Mutating an antibody Fv against a YCII-related domain protein

The target was a YCII-related domain-containing protein from Actinomycetota: MYAVILDYIRPLDEIDAALADHVTWLDAQYAAGTFLASGRREPRVGGMIIAADVSRDVLDAALAGDPFAVRSLATHTVYEFHPSKWADGVDERLRERMS

The starting Fv, with heavy (HC) and light (LC) chains each numbered sequentially: VH: EVQLVQSGAEVKKPGASVKVSCKASGYFSDDDFIYWVRQAPGQGLEWIGEIYVYSGYTNFNEKFKSRATLTVDTSTSTAYLELSSLRSEDTAVYYCARRNMRDYWGQGTLVTVSS VL: DIQMTQSPSSLSASVGDRVTITCKASQNINVLPAWFQQKPGKAPKGLIRSASTLESGVPSRFSGSGSGTDFTLTISSLQPEDFATYYCQQLFKTPQTFGQGTKVEIK

Here is the predicted structure of the unmutated complex.
Amino acid sequence: MYAVILDYIRPLDEIDAALADHVTWLDAQYAAGTFLASGRREPRVGGMIIAADVSRDVLDAALAGDPFAVRSLATHTVYEFHPSKWADGVDERLRERMS
Amino acid sequence: EVQLVQSGAEVKKPGASVKVSCKASGYFSDDDFIYWVRQAPGQGLEWIGEIYVYSGYTNFNEKFKSRATLTVDTSTSTAYLELSSLRSEDTAVYYCARRNMRDYWGQGTLVTVSS
Amino acid sequence: DIQMTQSPSSLSASVGDRVTITCKASQNINVLPAWFQQKPGKAPKGLIRSASTLESGVPSRFSGSGSGTDFTLTISSLQPEDFATYYCQQLFKTPQTFGQGTKVEIK
């Protein structure tokens, strides 16, 4: 699995101007099963994406299409991790969502 | 189920303004976009603009940018479109829509602009 | 702005026919367009969103495909309730423009 940290490198009004396009891109990745969760960071200096256990090449191809990256509004930092523990019921909720 | 209920039909004279309301049956989410589309009689759909509920930032079709204002009142779960300097060609049904994983549409508001 | 051009503007078909509606973008888009159905006096209804995924409750006879600039909505076996106007909408870049519509009429 991956955690992708987005760091904004432009003012928030430029981020918001592109946000609908970014969300359209996110929706495509959710439909493809590449992303599991995403959201704004608090304080609002960027975002985070939790990606499924896909190949790094698949992840990098998906991230290259992000309007925030394409328009130089944010940077992506990728951390790969291998989950070894889950809270009770988390795995069941993921299966229900995926079915 | 999410419902969007719009204000009633309006008749306006050229040069006037109109303000259409769009109330959600629940609360708007921070992640919501509320967007507006119009349809002139016998014509297709025309995207007017959108508002990002979290920040209030608006994007517009250039055609409407100087005359349209979008607002959201989160305390009443109501979005508004105001269109000024009305012309006869602004006669249309105006729709609000809430964009999330799926789109939810209001029932439409007929705005008639006539002398 | 990205323009979406639908063809045909109208068509006549019989129940059971395979119907194909095309939508052409004025530039390459790397996100599939959405498709909507509209019946007279009603708000548009979403059929297809993200990557040809059917909206909930939409019959499997509807399918979307395409890439680059050329996109297609297909109805594999037209039913009486499918006589309506169909719109594509590009979601790649704001402003999120619609095609001009395709009216599907009973023959």
């Amino acid at each position: 699995m991956y955690a992708v940290i987005l760091d904004y490198i432009r003012p928030l009004d430029e981020i918001d101007a592109a946000l609908a396009d970014h969300v359209t891109w996110l929706d495509a990745q959710y439909a493809a099963g590449t992303f599991l969760a995403s959201g704004r960071r608090e304080p609002r200096v960027g975002g985070m994406i939790i990606a499924a256990d896909v190949s790094r090449d698949v992840l990098d191809a998906a991230l290259a299409g992000d309007p925030f990256a394409v328009r130089s509004l944010a940077t992506h930092t990728v951390y790969e991790f291998h989950p070894s523990k889950w809270a009770d019921g988390v795995d069941e909720r993921l299966r229900e969502r995926m079915s | 189920e999410v419902q969007l209920v719009q204000s009633g039909a309006e008749v306006k004279k050229p040069g006037a303004s109109v303000k259409v309301s769009c109330k959600a049956s629940g609360y708007f989410s921070d992640d919501d976009f509320i967007y507006w589309v119009r349809q002139a009689p016998g014509q297709g759909l025309e995207w007017i603009g959108e508002i990002y509920v979290y920040s209030g930032y608006t994007n517009f079709n250039e055609k409407f940018k100087s005359r349209a204002t979008l607002t959201v009142d989160t305390s009443t779960s109501t979005a508004y479109l105001e269109l000024s300097s009305l012309r006869s060609e602004d006669t249309a049904v105006y729709y609000c829509a809430r964009r999330n994983m799926r789109d939810y549409w209001g029932q439409g508001t007929l705005v008639t602009v006539s002398s | 702005d990205i323009q979406m051009t639908q063809s045909p503007s109208s068509l006549s078909a019989s129940v059971g026919d395979r119907v194909t509606i095309t939508c052409k973008a004025s530039q390459n888009i790397n996100v599939l367009p959405a498709w909507f159905q509209q019946k007279p006096g009603k708000a548009p209804k979403g059929l297809i969103r993200s990557a040809s995924t059917l909206e909930s409750g939409v019959p499997s006879r509807f399918s979307g495909s395409g890439s680059g600039t050329d996109f297609t909505l297909t109805i594999s076996s037209l039913q009486p309730e499918d006589f309506a106007t169909y719109y594509c909408q590009q979601l790649f870049k704001t402003p999120q423009t619609f095609g001009q519509g395709t009216k599907v009429e009973i023959k």

All structures and binding effects here were computed predictions, not measurements.

1. The first candidate combined HC D30I and LC L91F. HC Asp30, in CDR-H1, formed a salt bridge with target Arg40, while LC Leu91, in CDR-L3, packed on target Thr24 and hydrogen-bonded to it through the backbone. Predicted affinity fell sharply, and the Fv could not be placed reliably. Losing the charge pair or crowding Thr24 with a ring might have been responsible.

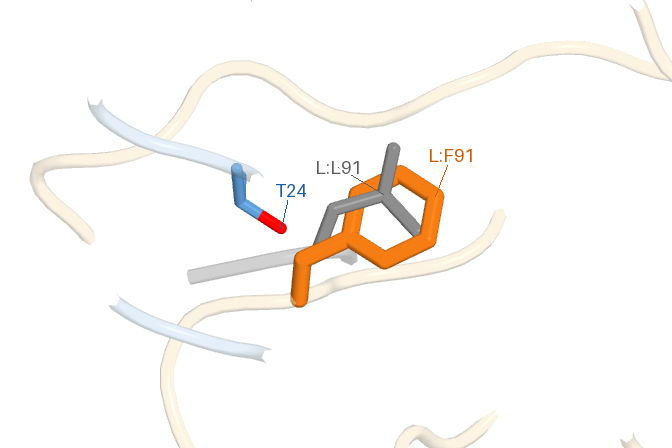
LC L91F overlaid on the earlier pose beside target Thr24, with the old side chain gray, the new one orange and target residues blue. In every panel, a dashed line is a polar contact in that particular model; only those that persist from model to model count as bonds in the text.

2. Next came HC Y57H with LC L91Q/K93Y. HC Tyr57 (CDR-H2) lay against target Asp13, Asp16 and Ala17, LC Leu91 against target Thr24, and LC Lys93 only grazed target Asp21 and Arg71. The set was predicted to stabilize the complex and became the current lead. HC His57 kept the packing and added a hydrogen bond to the Asp13 backbone, and LC Gln91 preserved the Thr24 contacts. LC Tyr93 packed on Arg71, while neighboring Phe92 gained contacts with target Pro67 and Arg71. An aromatic ring plausibly suited arginine better than another positive charge did, though no mutation was tested alone.

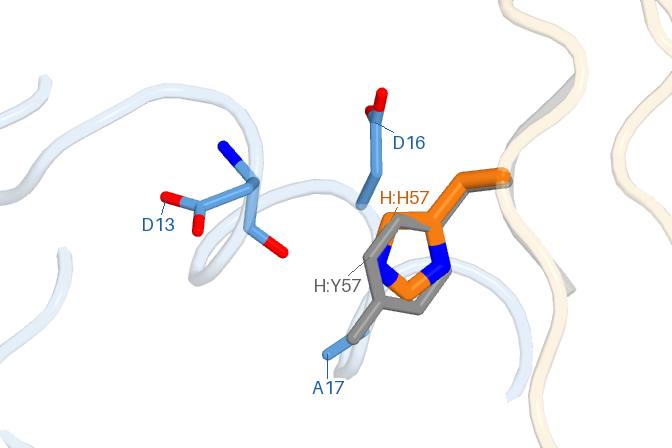
HC Y57H with target Asp13, Asp16 and Ala17.

3. LC A51R/Y93W enlarged Ala51 in CDR-L2, which touched target Ala28, and Tyr93, which rested on target Arg71. Predicted affinity fell. LC Arg51 reached target Ala32 as well as Ala28, and LC Trp93 still packed on Arg71. The contacts did not explain the loss, although alanines offer an arginine no countercharge.

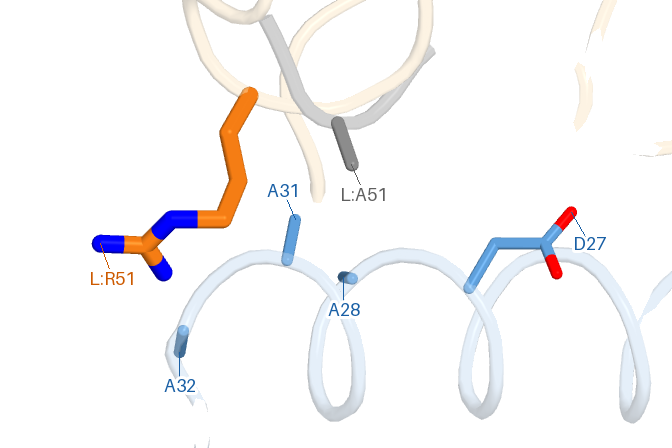
LC A51R with target Asp27, Ala28, Ala31 and Ala32.

4. HC D30G/Y54L and LC A51I replaced, respectively, the salt bridge to target Arg40, a ring lying on target Arg40 and Arg44, and a small contact with target Ala28. This was predicted to destabilize the complex severely, leaving no trustworthy binding mode. Removing both an acid and an aromatic from the arginine patch was one plausible cause.

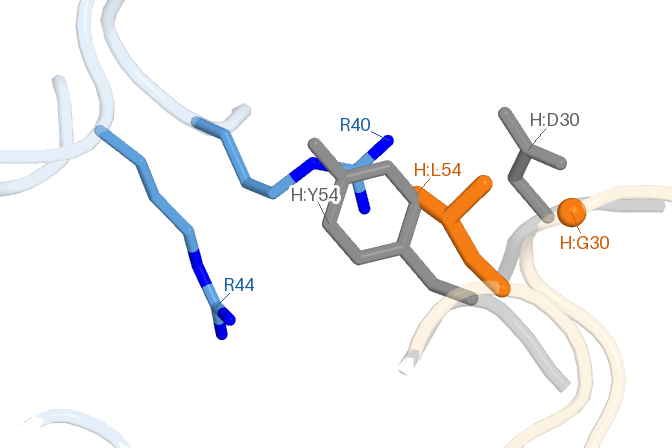
HC D30G/Y54L overlaid on the earlier pose near target Arg40 and Arg44.

5. LC L32Q/P33L/Q96W changed two CDR-L1 residues with no steady target contact, plus Gln96 in CDR-L3, which brushed target Ala20 and Asp21. Predicted affinity rose, and all three were carried forward. LC Gln32 hydrogen-bonded to target Thr24 and the Asp21 backbone and packed on Thr24 and Trp25. LC Trp96 covered Ala20 and Thr24 and hydrogen-bonded to Asp21, while LC Leu33 made no steady contact. HC Arg99 also traded a bond to the Ala20 backbone for a salt bridge with target Asp27. Side chains able both to pack and to donate hydrogen bonds seemed well matched to this partly polar helix.

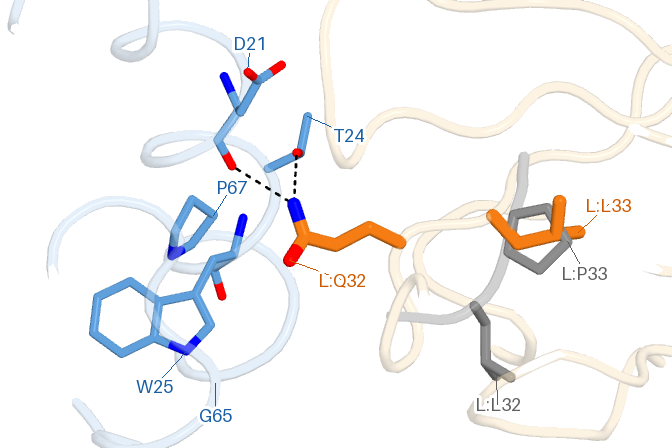
LC L32Q/P33L with target Asp21, Thr24 and Trp25, the old binder overlaid on the new pose.

6. LC Q32P/Q91F swapped out both glutamines that contacted target Thr24, with Gln32 also reaching target Asp21 and Trp25. A large drop in predicted affinity followed, and the pose became uncertain. Proline cannot donate hydrogen bonds, and LC Phe91 had also featured in candidate 1, so either was suspect.

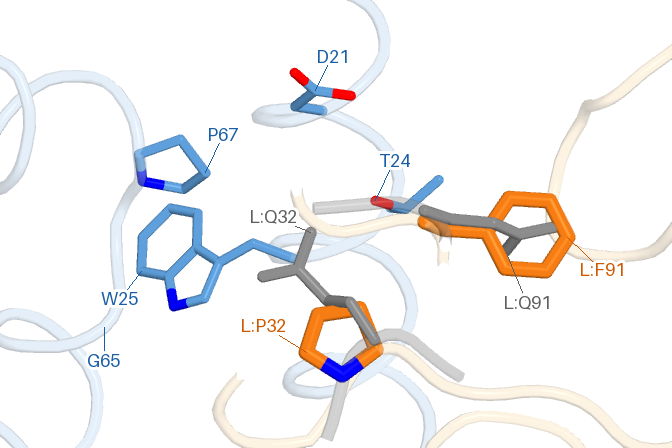
LC Q32P/Q91F with target Asp21, Thr24 and Trp25.

7. In LC Q32H/T94D, the positions changed were Gln32, bonded to target Asp21 and Thr24, and Thr94, whose backbone bonded to Asp21. The pair was predicted to destabilize the complex greatly, and no dependable pose emerged. LC Asp94 would have put a negative charge beside Asp21, and histidine may not have reproduced glutamine's bonding geometry.

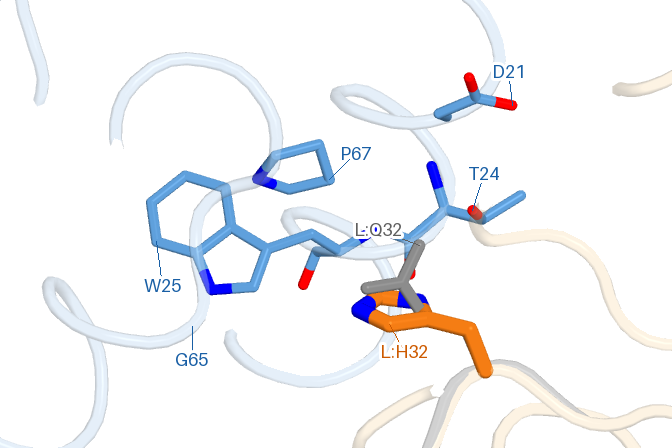
LC Q32H overlaid on the earlier pose near target Asp21, Thr24 and Trp25.

8. LC Q32H was then paired with HC Y52P. Besides LC Gln32's bonds to target Asp21 and Thr24, this involved HC Tyr52 in CDR-H2, which packed on target Asp16 and Leu19 and hydrogen-bonded to Arg40. Predicted affinity fell steeply, with the docking unresolved. Proline lacks both the aromatic surface and the hydroxyl, though the histidine shared with candidate 7 could also have mattered.

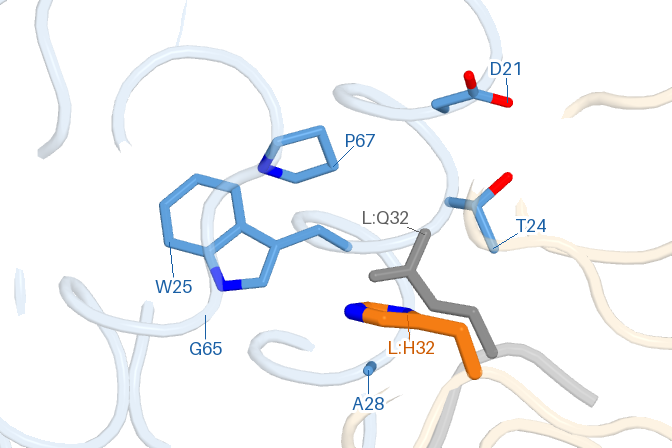
LC Q32H with target Asp21, Thr24, Trp25 and Ala28.

9. HC Y52H/N59H came with LC S50A. HC Tyr52 spanned target Asp16, Leu19 and Arg40, HC Asn59 bonded to the target Ala17 backbone, and LC Ser50 touched target Ala28. The complex was predicted to be far less stable, and its arrangement was unclear. A shorter ring at HC 52 perhaps could not bridge the target's helix and the strand carrying Arg40.

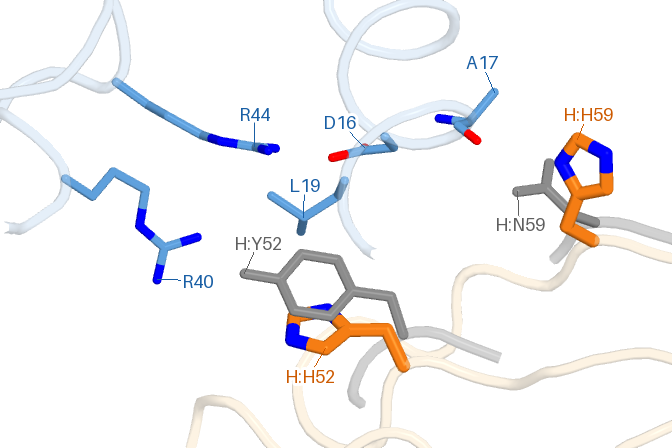
HC Y52H/N59H with target Asp16, Ala17, Leu19 and Arg40.

10. LC N30S/F92L/Y93Q altered Asn30, which skimmed target Trp25 and Gly65, and the aromatic pair lying on target Pro67 and Arg71. Predicted affinity dropped a long way. LC Ser30 had no steady contact, Leu92 and Gln93 made only glancing ones, and HC Arg99 lost its salt bridge with target Asp27. The two rings had probably helped hold the whole Fv in position.

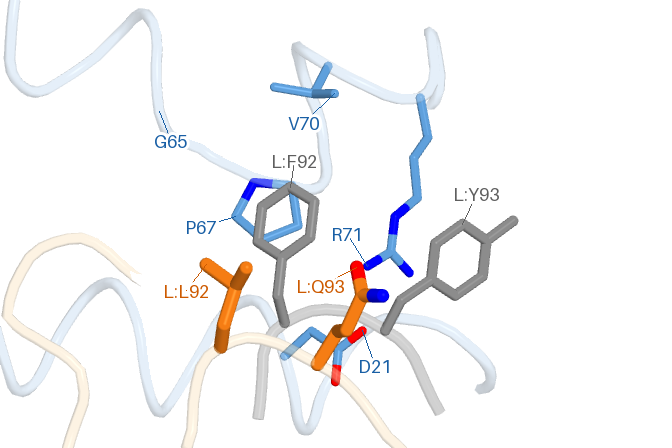
LC F92L/Y93Q with target Asp21, Pro67 and Arg71.

11. HC N59M and LC S50N/W96L changed the residues contacting target Ala17, Ala28 and the Ala20/Asp21/Thr24 patch, respectively. They were predicted to destabilize the complex heavily, and no credible pose remained. Methionine and leucine lack the side-chain hydrogen-bond donors of the residues they replaced, which offered a likely explanation.

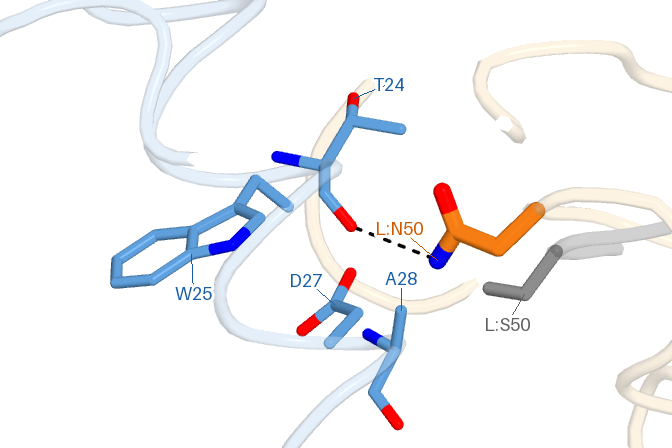
LC S50N with target Thr24, Trp25, Asp27 and Ala28.

12. HC F33Y with LC F92Y/Y93E involved three rings: HC Phe33 on target Leu19 and Ala20, LC Phe92 on target Pro67, and LC Tyr93 on target Arg71. Predicted affinity fell markedly, and the placement was unreliable. The added hydroxyls may have fitted these nonpolar contacts poorly, and glutamate gave up a ring, even though its charge complemented Arg71.

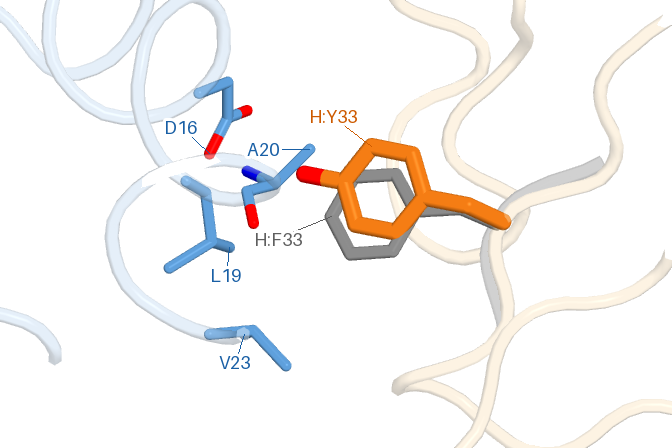
HC F33Y with target Asp16, Leu19, Ala20 and Val23.

13. HC E50N and LC R49Y changed two marginal contacts. HC Glu50 grazed target Ala20, and framework LC Arg49, originally salt-bridged to target Asp27, by now only brushed target Ala31. This candidate was predicted to stabilize the complex and took over as the current lead. LC Tyr49 packed on Asp27, LC Ser50 gained a bond to the target Ala28 backbone, and HC Asn50 stayed marginal. With HC Arg99 already paired to Asp27, a ring may have been more useful than a second arginine. Removing an acid near this acidic helix could also have helped.

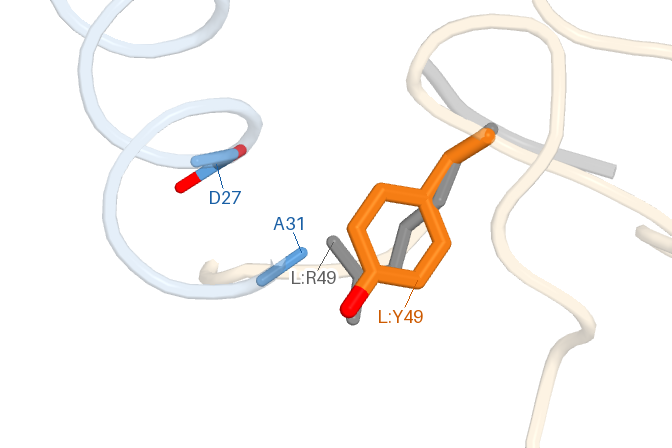
LC R49Y with target Asp27 and Ala31.

14. HC F33L/Y54H and LC F92L shrank the side chains resting on target Leu19/Ala20, Arg40/Arg44 and Pro67, respectively. The result was a large fall in predicted affinity, with no well-defined pose. As in candidate 10, lost aromatic surface was a reasonable suspect.

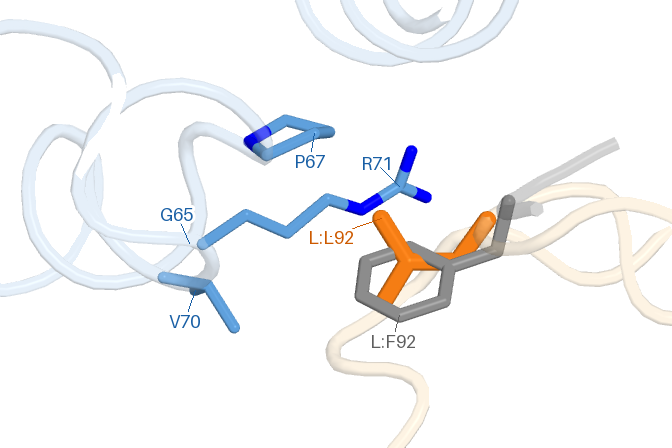
LC F92L with target Gly65, Pro67, Val70 and Arg71.

15. LC Q32P/Q91L/Y93N replaced the two glutamines at target Thr24 and the tyrosine on target Arg71. It was predicted to destabilize the complex badly, and the binding mode was uncertain. Leu91 had been compatible with the starting pose, so Pro32 or the missing ring seemed likelier causes.

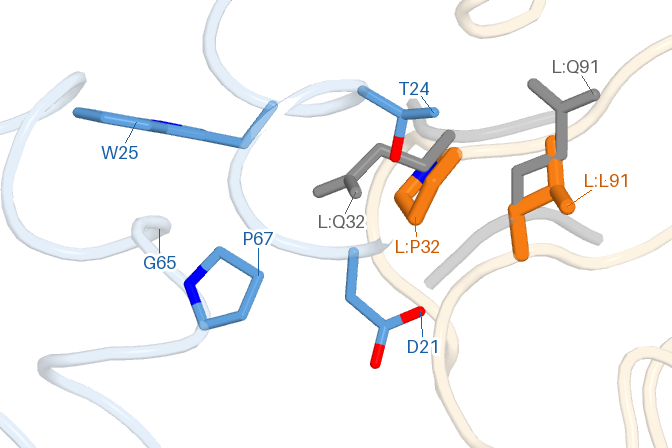
LC Q32P/Q91L overlaid on the earlier pose near target Asp21, Thr24 and Trp25.

16. HC N59L/R99N changed Asn59, bonded to the target Ala17 backbone, and Arg99 in CDR-H3, paired with target Asp27. Predicted affinity declined. HC Leu59 kept the packing without the hydrogen bond, HC Asn99 had no steady contact, and LC Phe92 left target Pro67. HC Asn100 picked up target Thr24 and Asp27, and HC His57 bonded to the target Asp13 backbone, but these apparently did not compensate.

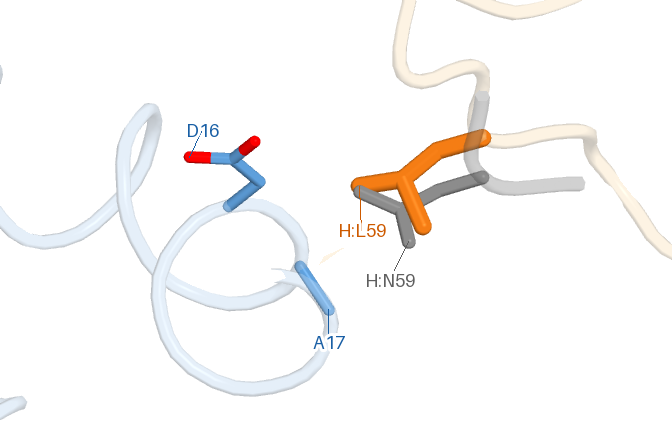
HC N59L with target Asp16 and Ala17.

17. HC D30T/Y54F/S55T altered the salt bridge to target Arg40, the ring on target Arg40 and Arg44, and a hydrogen bond to target Asp16. Predicted affinity was essentially unchanged, and the current lead was kept. HC Thr30 only grazed Arg40, Phe54 packed on Arg40 alone, and Thr55 kept the Asp16 bond while adding packing. The salt bridge thus looked dispensable in this combination, so its loss alone might not explain candidates 1 and 4.

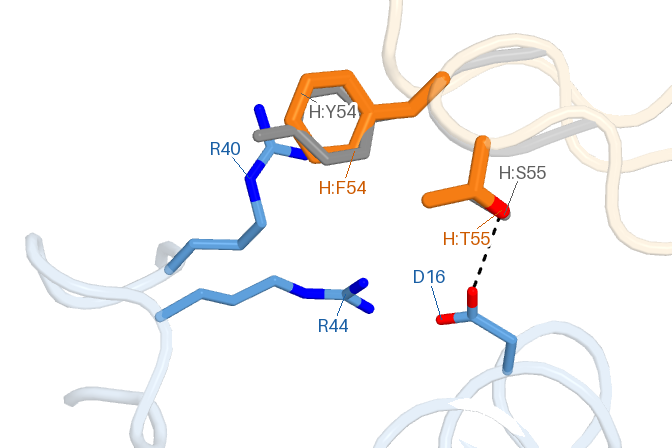
HC Y54F/S55T with target Asp16, Arg40 and Arg44.

18. HC D30W/N50I and LC Y93K changed the acid at target Arg40, a faint contact with target Ala20, and the ring on target Arg71. The complex was predicted to be much less stable. HC Trp30 packed on Arg40, but HC Tyr52 and Tyr54 lost their contacts with it, and HC Phe33 left target Leu19. HC Ile50 remained marginal, and LC Lys93 lay against the like-charged Arg71. The bulky tryptophan may have disturbed the neighboring rings.

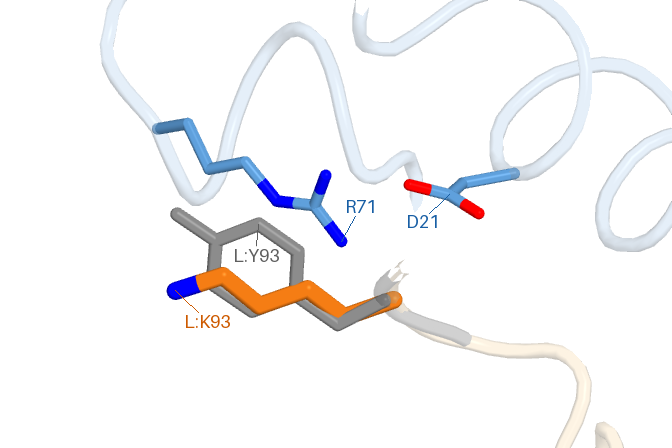
LC Y93K with target Asp21 and Arg71.

The best design was candidate 13, carrying HC E50N/Y57H and LC L32Q/P33L/R49Y/L91Q/K93Y/Q96W. Its interface was confidently modelled, and its predicted affinity was far above that of the start.

Final sequence: VH: EVQLVQSGAEVKKPGASVKVSCKASGYFSDDDFIYWVRQAPGQGLEWIGNIYVYSGHTNFNEKFKSRATLTVDTSTSTAYLELSSLRSEDTAVYYCARRNMRDYWGQGTLVTVSS VL: DIQMTQSPSSLSASVGDRVTITCKASQNINVQLAWFQQKPGKAPKGLIYSASTLESGVPSRFSGSGSGTDFTLTISSLQPEDFATYYCQQQFYTPWTFGQGTKVEIK

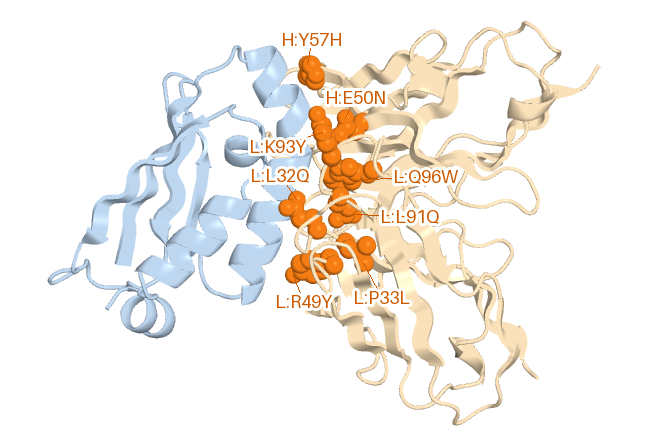
The final complex, with the target pale blue, the binder pale orange and the mutated side chains as orange spheres.

Mutations always came in groups, so preferences at single positions remained inferences. Along the target helix from Asp13 to Ala31, the predictions favored side chains that both packed and hydrogen-bonded: LC Gln32 and Trp96 around Asp21 and Thr24, and HC His57 and Asn59 around Asp13 and Ala17. They also favored a small hydroxyl residue at HC 55 for Asp16, and HC Arg99 with LC Tyr49 at Asp27. Aromatic rings were preferred at HC 33 for target Leu19 and Ala20, HC 52 and 54 for target Arg40, and LC 92 and 93 for target Pro67 and Arg71.

The predictions disfavored designs that shrank those rings, put proline or histidine at LC 32 or phenylalanine at LC 91, added an acid beside target Asp21, or placed bulky residues at HC 30 or LC 51.